Client: The target is bacterial single-stranded DNA-binding protein, with this sequence: MARDLNKVMIIGRLGVDPELRYTASDAPVATFRVAASRQWRDQNGDLHDETEWFNVVAWNRLAEICHQYLSRGARVYIEGRLQTRTWEDAQSGQTRSRVEVIVQDMILLDQRPSRSDEPSRGPRREPPPDIGDDDIPF

The starting design is a 68-residue minibinder: SPDARVVRHVRRHFLELAEIGKEMPRDEAERLEREGRRVIDDFIQALPPEFRPALEQIYRDFVARLAQ

Folding the sequences together gives this model.
């Protein structure tokens, strides 16, 4: 008997610090975005560098762990499943959807160097554009 | 090490894939083998080179299990 499989495996870097929220029933949820890049050459020999962004969602204990241990720029292994969330846009009334990676396991691979004695170097870093919508209810 | 933990997750994933693939028709199982090769190659590129032998062994075990 065949069984279905919905598995995603990503190695990439966080584009923003995880945001931790609580649902109406007090379940923790952490959200963040992960970038995975690849390079390839096309038929003409032209080099391409493409980055794919993933909306990543962690629940419960994993939400707290991700919020505690991950930050912008961290390199992570994310294992999870794809889930399409669908909602109605409060302003337009139109149906909206967003694909999310629901975390089953997270492994921190590389953490940004400590800032113990020095402030973070550099000006404000713009997070990448969100591929989803700000209005997603949690 | 964190990288070694990733390799253990990859091994577990390929064991699960093999169980699914045993139930597939031969032509679908051959497609699964080709996709499995691509996944292993991606992990080889993403992880330190000392893990390449373990990743190659995961793939060889996967192919052997599909042939059972």
């Amino acid at each position: 008997m065949a069984r279905d499989l919905n598995k995603v495996m990503i190695i990439g870097r966080l584009g923003v610090d995880p945001e931790l929220r609580y649902t109406a029933s007090d379940a923790p949820v952490a959200t963040f975005r992960v970038a995975a890049s690849r390079q390839w050459r096309d038929q003409n020999g032209d080099l391409h560098d493409e980055t794919e962004w993933f909306n990543v969602v962690a629940w419960n204990r994993l939400a707290e762990i991700c919020h505690q241990y991950l930050s912008r720029g961290a390199r992570v292994y994310i294992e999870g499943r794809l889930q399409t969330r669908t909602w109605e846009d409060a302003q337009s009334g139109q149906t909206r959807s967003r694909v999310e990676v629901i975390v089953q396991d997270m492994i921190l691979l590389d953490q940004r160097p400590s800032r113990s004695d020095e402030p973070s170097r550099g000006p404000r870093r713009e997070p990448p554009p969100d591929i989803g919508d700000d209005d997603i209810p949690f | 090490s964190p990288d070694a933990r990733v390799v253990r997750h990859v091994r577990r994933h390929f064991l699960e894939l093999a169980e699914i693939g045993k139930e597939m028709p031969r032509d679908e199982a051959e497609r699964l083998e080709r996709e499995g090769r691509r996944v292993i190659d991606d992990f080889i590129q993403a992880l330190p080179p000392e893990f390449r032998p373990a990743l190659e062994q995961i793939y060889r075990d996967f192919v052997a299990r599909l042939a059972q």

Consultant: All structures and binding changes discussed here are computational predictions, not measurements.

Client: The first round changes the binder by Arg5→Asp + His13→Tyr + Glu23→Met. What happens?

Consultant: The combination is predicted to be neutral, so the starting design remains the parent, the best design so far. All three sit on the first helix. Asp5 still lies against target Ile107, and Tyr13 preserves the histidine's contacts with target Lys7 and Met9. Met23 reaches target Met1, without a net gain.

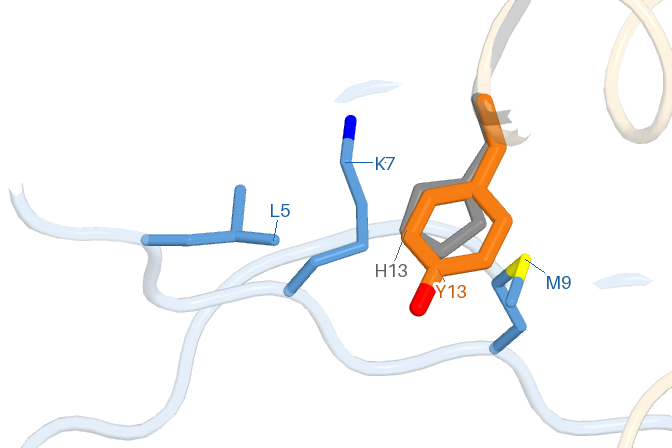
His13→Tyr, with the old side chain gray, the new one orange, and target Leu5, Lys7 and Met9 blue. The close-ups each come from a single predicted structure, whose polar contacts are dashed; some don't hold up in repeat predictions, and the text doesn't count them.

Client: What about Val39→Ile, on the second helix?

Consultant: It ranks level with the parent and is not kept. Either side chain only grazes target Met9. Binder Arg12 no longer sits near the similarly charged target Lys7, but that brings no evident benefit.

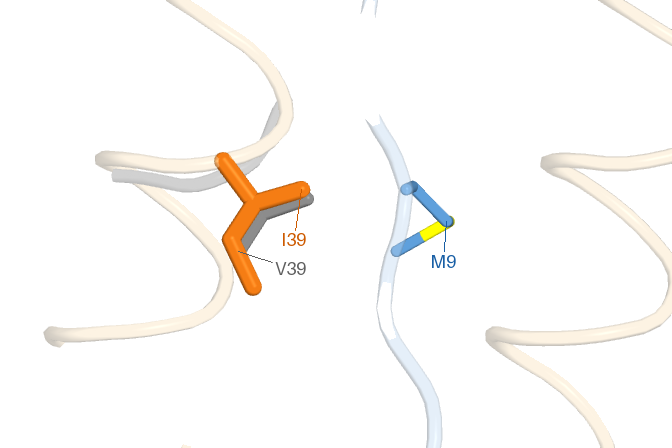
Val39→Ile beside target Met9.

Client: And Ile20→Val, on the first helix?

Consultant: The calculation has no preference, and Ile20 stays. The shorter valine gives up target Leu5 and merely brushes target Arg3, suggesting that this hydrophobic contact with the loop contributes little.

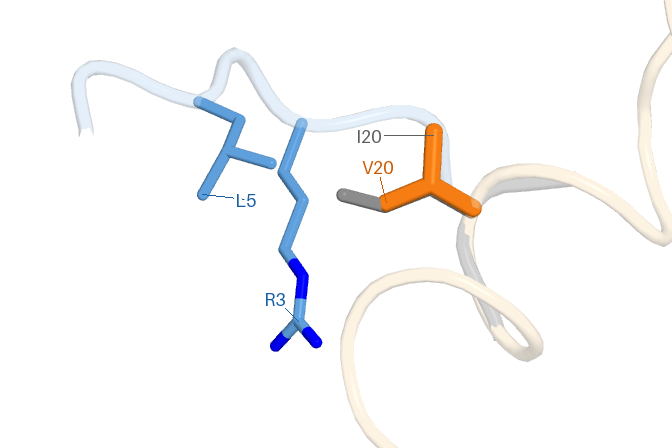
Ile20→Val with target Arg3 and Leu5.

Client: How does Arg5→Ser + Arg12→Met + Glu23→Gln fare?

Consultant: It ranks about the same, leaving the parent in place. Ser5 scarcely reaches target Ile107, and Gln23 only skims target Met1 and Ala2. Met12 loses the salt bridge to target Glu79 but also removes a positive charge near target Lys7, so those effects may cancel.

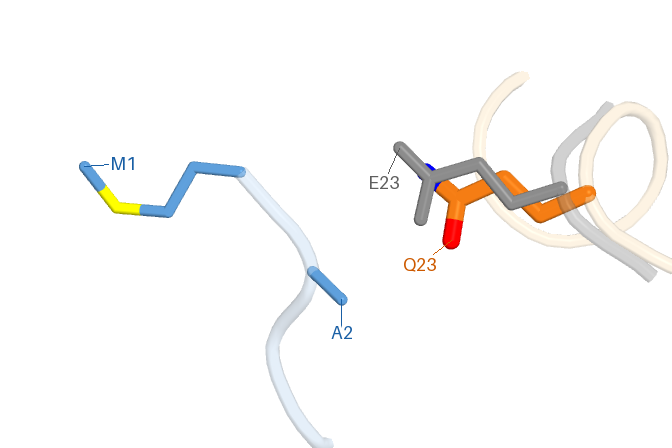
Glu23→Gln near target Met1 and Ala2.

Client: What does Arg5→Leu + Arg12→Lys + Ile20→Thr do?

Consultant: Predicted binding is essentially unchanged, and nothing is carried forward. Leu5 has little contact with target Ile107, Lys12 fails to maintain the bridge to target Glu79, and Thr20 leaves target Leu5. The original contacts appear dispensable in this parent.

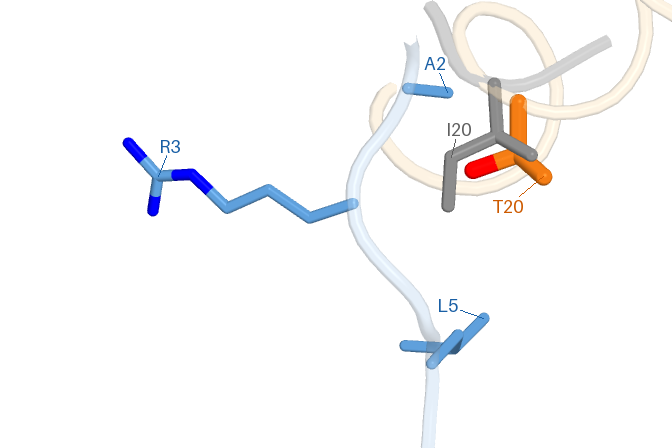
Ile20→Thr with target Ala2, Arg3 and Leu5.

Client: And His13→Asp + Glu23→Val + Ala46→Trp?

Consultant: The modelled interface deteriorates, so the parent stays. Asp13 forms a salt bridge with target Lys7 but also approaches the negative target Glu79. On the second helix, bulky Trp46 rests against target Ile11 and Arg75, losing alanine's backbone hydrogen bond to that arginine. Val23 has no lasting partner, and binder Val6 loses target Ile107. Repulsion or the missing hydrogen bond could be responsible.

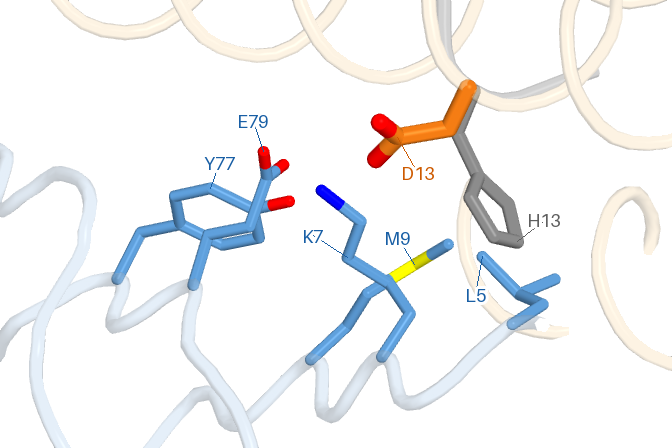
His13→Asp among target Leu5, Lys7, Met9, Tyr77 and Glu79.

Client: What about Asp3→Tyr, near the start of the first helix?

Consultant: It is predicted to improve binding, and this design becomes the parent. Aspartate hardly reaches target Leu109, whereas tyrosine lies against it and hydrogen-bonds to target Arg75. As the only mutation, it earns the credit, probably because a ring with a polar tip suits a hydrophobic spot bordered by arginine.

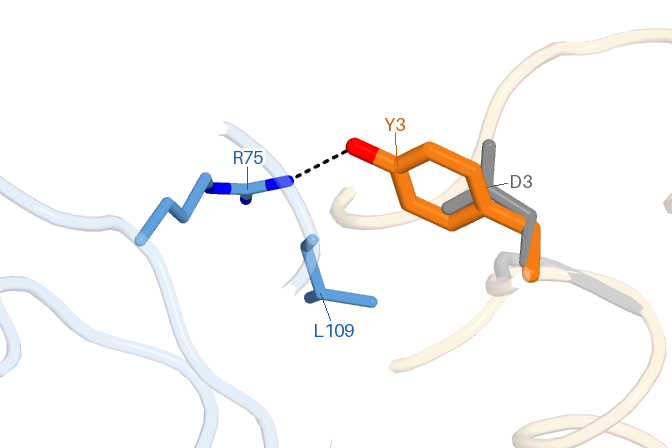
Asp3→Tyr with target Arg75 and Leu109.

Client: How does His9→Lys + Glu33→Ile + Val39→Thr compare?

Consultant: It ranks higher, and all three mutations join Tyr3 in the parent. On the first helix, His9 touches target Tyr77 and hydrogen-bonds to target Asp105. Lysine retains both partners, makes a salt bridge with the aspartate and extends to target Ile107. On the second helix, Ile33, like the glutamate, has no stable target contact, while Thr39 still just grazes target Met9. Lys9 is therefore the likeliest contributor, though it is not tested alone.

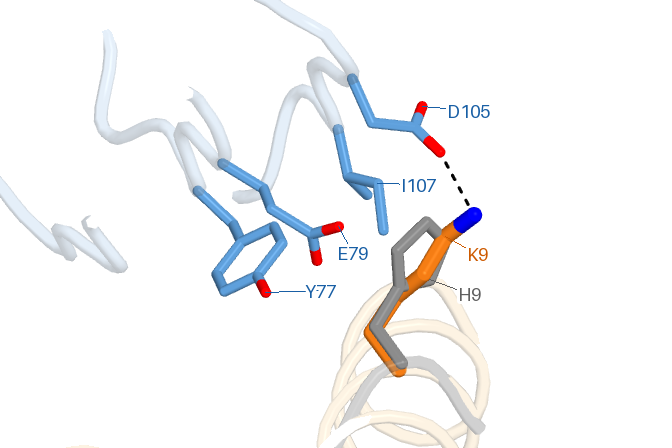
His9→Lys with target Tyr77, Glu79, Asp105 and Ile107.

Client: And Glu23→Asp?

Consultant: This is predicted to be neutral, and Glu23 remains. Shortening the side chain removes only glancing contacts with target Met1 and Ala2, consistent with a position at the edge of the interface.

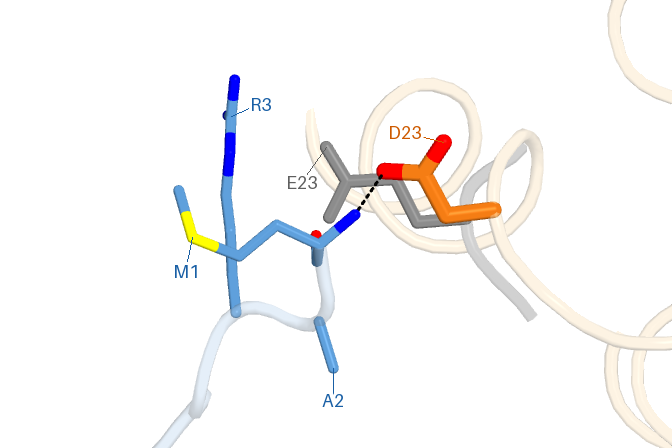
Glu23→Asp near target Met1, Ala2 and Arg3.

Client: What comes of Tyr3→Ala + Lys9→Arg + His13→Lys?

Consultant: The design ranks far lower and is dropped. Ala3 loses the hydrogen bond to target Arg75 and most of the contact with target Leu109. Arg9 retains the bridge to target Asp105. Lys13 pairs with target Glu79, but replaces histidine's hydrogen bond to target Lys7 with a like-charge encounter, and binder Glu16 loses its bridge to that lysine. These losses plausibly outweigh the additions, which include binder Val6 meeting target Ile107 and binder Leu47 meeting target Ile11.

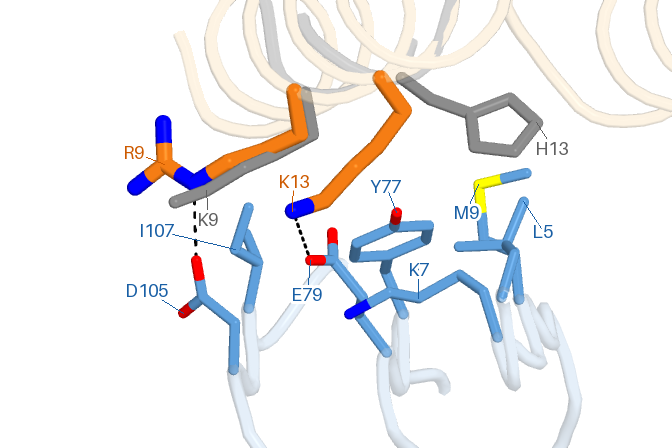
Lys9→Arg + His13→Lys with target Leu5, Lys7, Met9, Tyr77, Glu79, Asp105 and Ile107.

Client: What does Ala46→Asp do?

Consultant: The calculation rates it about equal, so Ala46 stays. Aspartate preserves the contact with target Ile11 and the backbone hydrogen bond to target Arg75, adding a salt bridge to the latter. The cost of stripping water from the charges may offset their attraction.

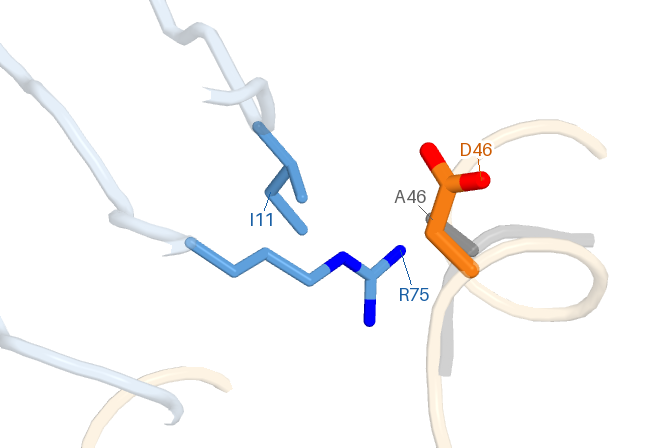
Ala46→Asp beside target Ile11 and Arg75.

Client: And Lys9→Asn + Glu16→Leu + Phe43→Tyr?

Consultant: Together they are predicted to impair binding and are not kept. Asn9 hydrogen-bonds to target Glu79 and Asp105 but loses the salt bridge and the reach to target Ile107. Leu16, on the first helix, cannot bridge to target Lys7, which also loses its hydrogen bond with binder His13. On the second helix, Phe43 covers target Met9, Ile11 and Tyr77, whereas tyrosine retains only Ile11, perhaps because its hydroxyl fits this hydrophobic patch poorly. A bridge gained between binder Arg12 and target Glu79 does not rescue the design.

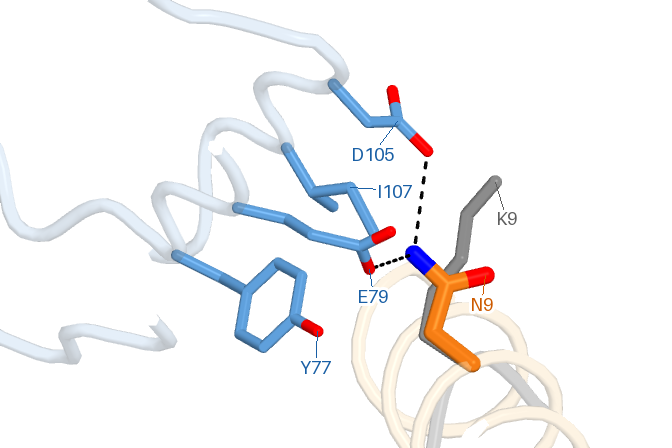
Lys9→Asn with target Tyr77, Glu79, Asp105 and Ile107.

Client: How about Ile20→Leu?

Consultant: The modelled interface is no better or worse, and the parent stands. Both isomers rest against target Leu5, so the position of the branch seems unimportant.

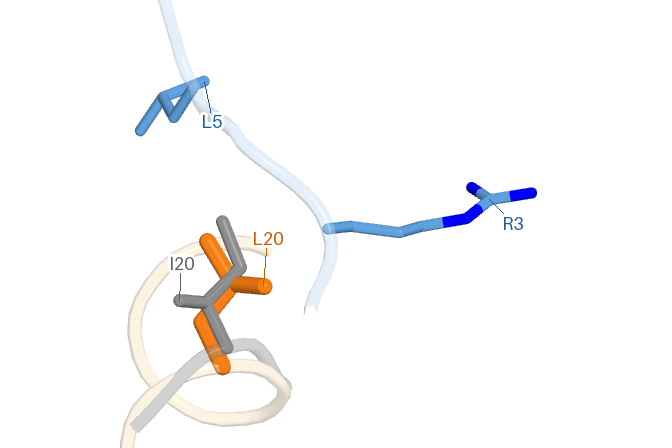
Ile20→Leu with target Arg3 and Leu5.

Client: What happens with Arg5→Lys + His13→Gln + Phe43→Trp?

Consultant: This round is disfavored by the calculation and set aside. Lys5 still meets target Ile107, and Trp43 has the same partners as phenylalanine. Gln13 keeps target Met9 and the hydrogen bond to target Lys7, though it no longer nestles against that lysine. Elsewhere, binder Lys9 loses target Ile107, and binder Glu16 loses its bridge to target Lys7. The larger ring might shift the binder, but its effect cannot be separated from the others.

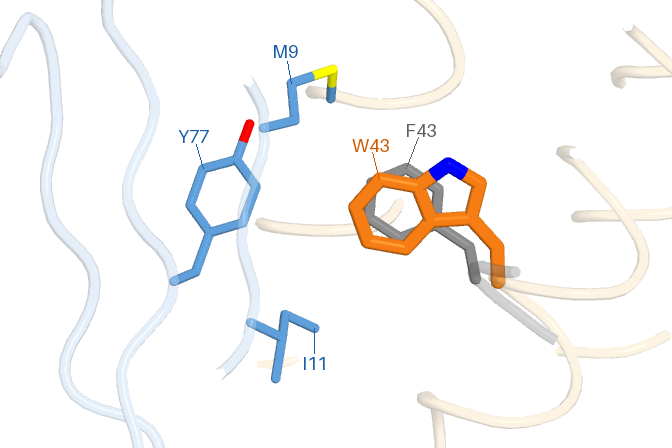
Phe43→Trp with target Met9, Ile11 and Tyr77.

Client: And Lys9→Arg + Ile20→Met + Arg31→Glu?

Consultant: The modelled interface improves, making this the new parent. Arg9 keeps lysine's contacts with target Tyr77, Asp105 and Ile107, including the salt bridge. Met20 still touches target Leu5, and position 31, on the second helix, has no persistent target contact either way. The gains appear nearby: binder Val6 meets target Ile107, and binder Arg12 bridges to target Glu79 and Asp105. A subtle repositioning is possible, but the contacts do not reveal which mutation is responsible.

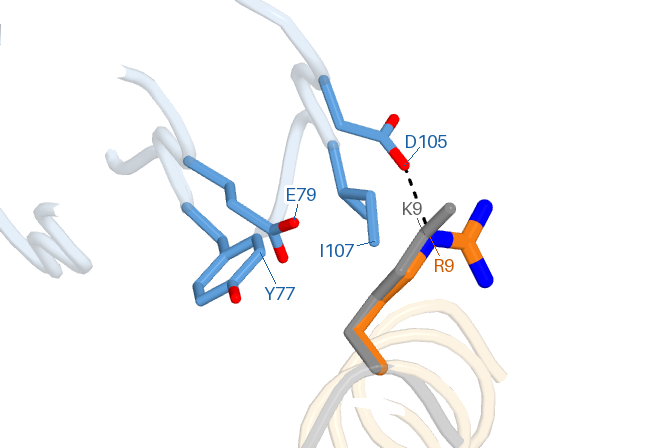
Lys9→Arg with target Tyr77, Glu79, Asp105 and Ile107.

Client: What about Pro2→Ile + Glu16→Leu + Ala46→Ile?

Consultant: That is predicted to be deleterious, so the parent is retained. At the start of the first helix, Ile2 adds target Ile107 to proline's contact with target Leu109. Leu16 trades the bridge to target Lys7 for contact with target Leu5. Ile46 keeps target Ile11 but loses the backbone hydrogen bond to target Arg75. Binder Tyr3 also loses its bond to that arginine, and binder Val6 leaves target Ile107. The added hydrophobic contact apparently cannot make up for these losses.

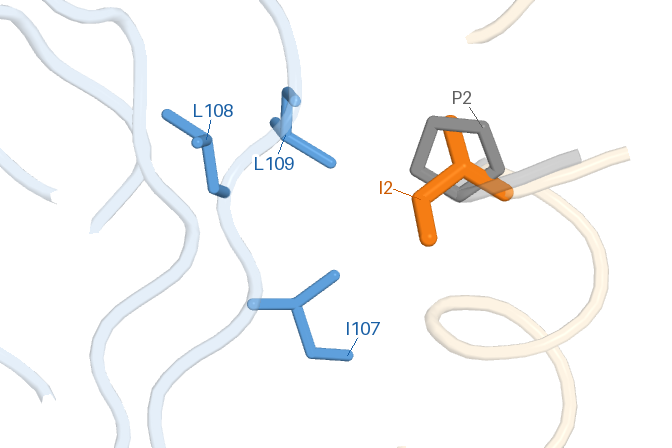
Pro2→Ile near target Ile107, Leu108 and Leu109.

Client: Which design is best overall?

Consultant: The parent from the fifteenth round, which ranks far higher than the starting design: SPYARVVRRVRRHFLELAEMGKEMPRDEAEELIREGRRTIDDFIQALPPEFRPALEQIYRDFVARLAQ

Relative to the start, it carries Asp3→Tyr + His9→Arg + Ile20→Met + Arg31→Glu + Glu33→Ile + Val39→Thr. Its interface is predicted with confidence, though whether it really binds is unknown.

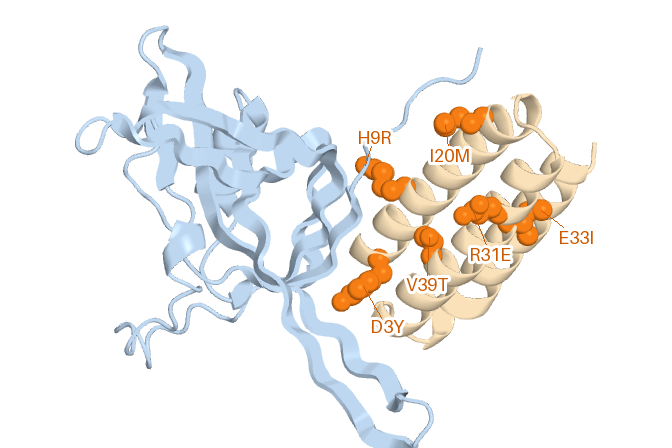
The whole final complex, with the target pale blue, the binder pale orange, and side chains that differ from the start as orange spheres.

Client: So what does this target want from a binder?

Consultant: The predictions favor hydrophobic cover over the target's strands, with polar partners for the surrounding charges. On the binder's first helix, that means tyrosine at position 3 for target Arg75 and Leu109, the only gain traced to a single mutation. A long, positive side chain at 9 pairs with target Asp105 and, alongside binder Val6, covers target Tyr77 and Ile107. Binder His13 and Glu16 engage target Lys7, while binder Arg12, though replaceable early on, ends up bridging target Glu79 and Asp105.

On the second helix, the favored designs keep Phe43 over target Met9, Ile11 and Tyr77, and a compact residue at 46 that preserves the backbone bond to target Arg75. Binder positions 5, 20, 23 and 39 appear tolerant.

The calculation disfavors designs with a charge at 13, leucine at 16, a larger aromatic at 43 or a bulky hydrophobic residue at 46, as well as those with alanine at 3 or asparagine at 9. Each caution comes from combined mutations, but every lower-ranking design loses a hydrogen bond or salt bridge to target Lys7 or Arg75, so the predictions favor keeping those interactions intact.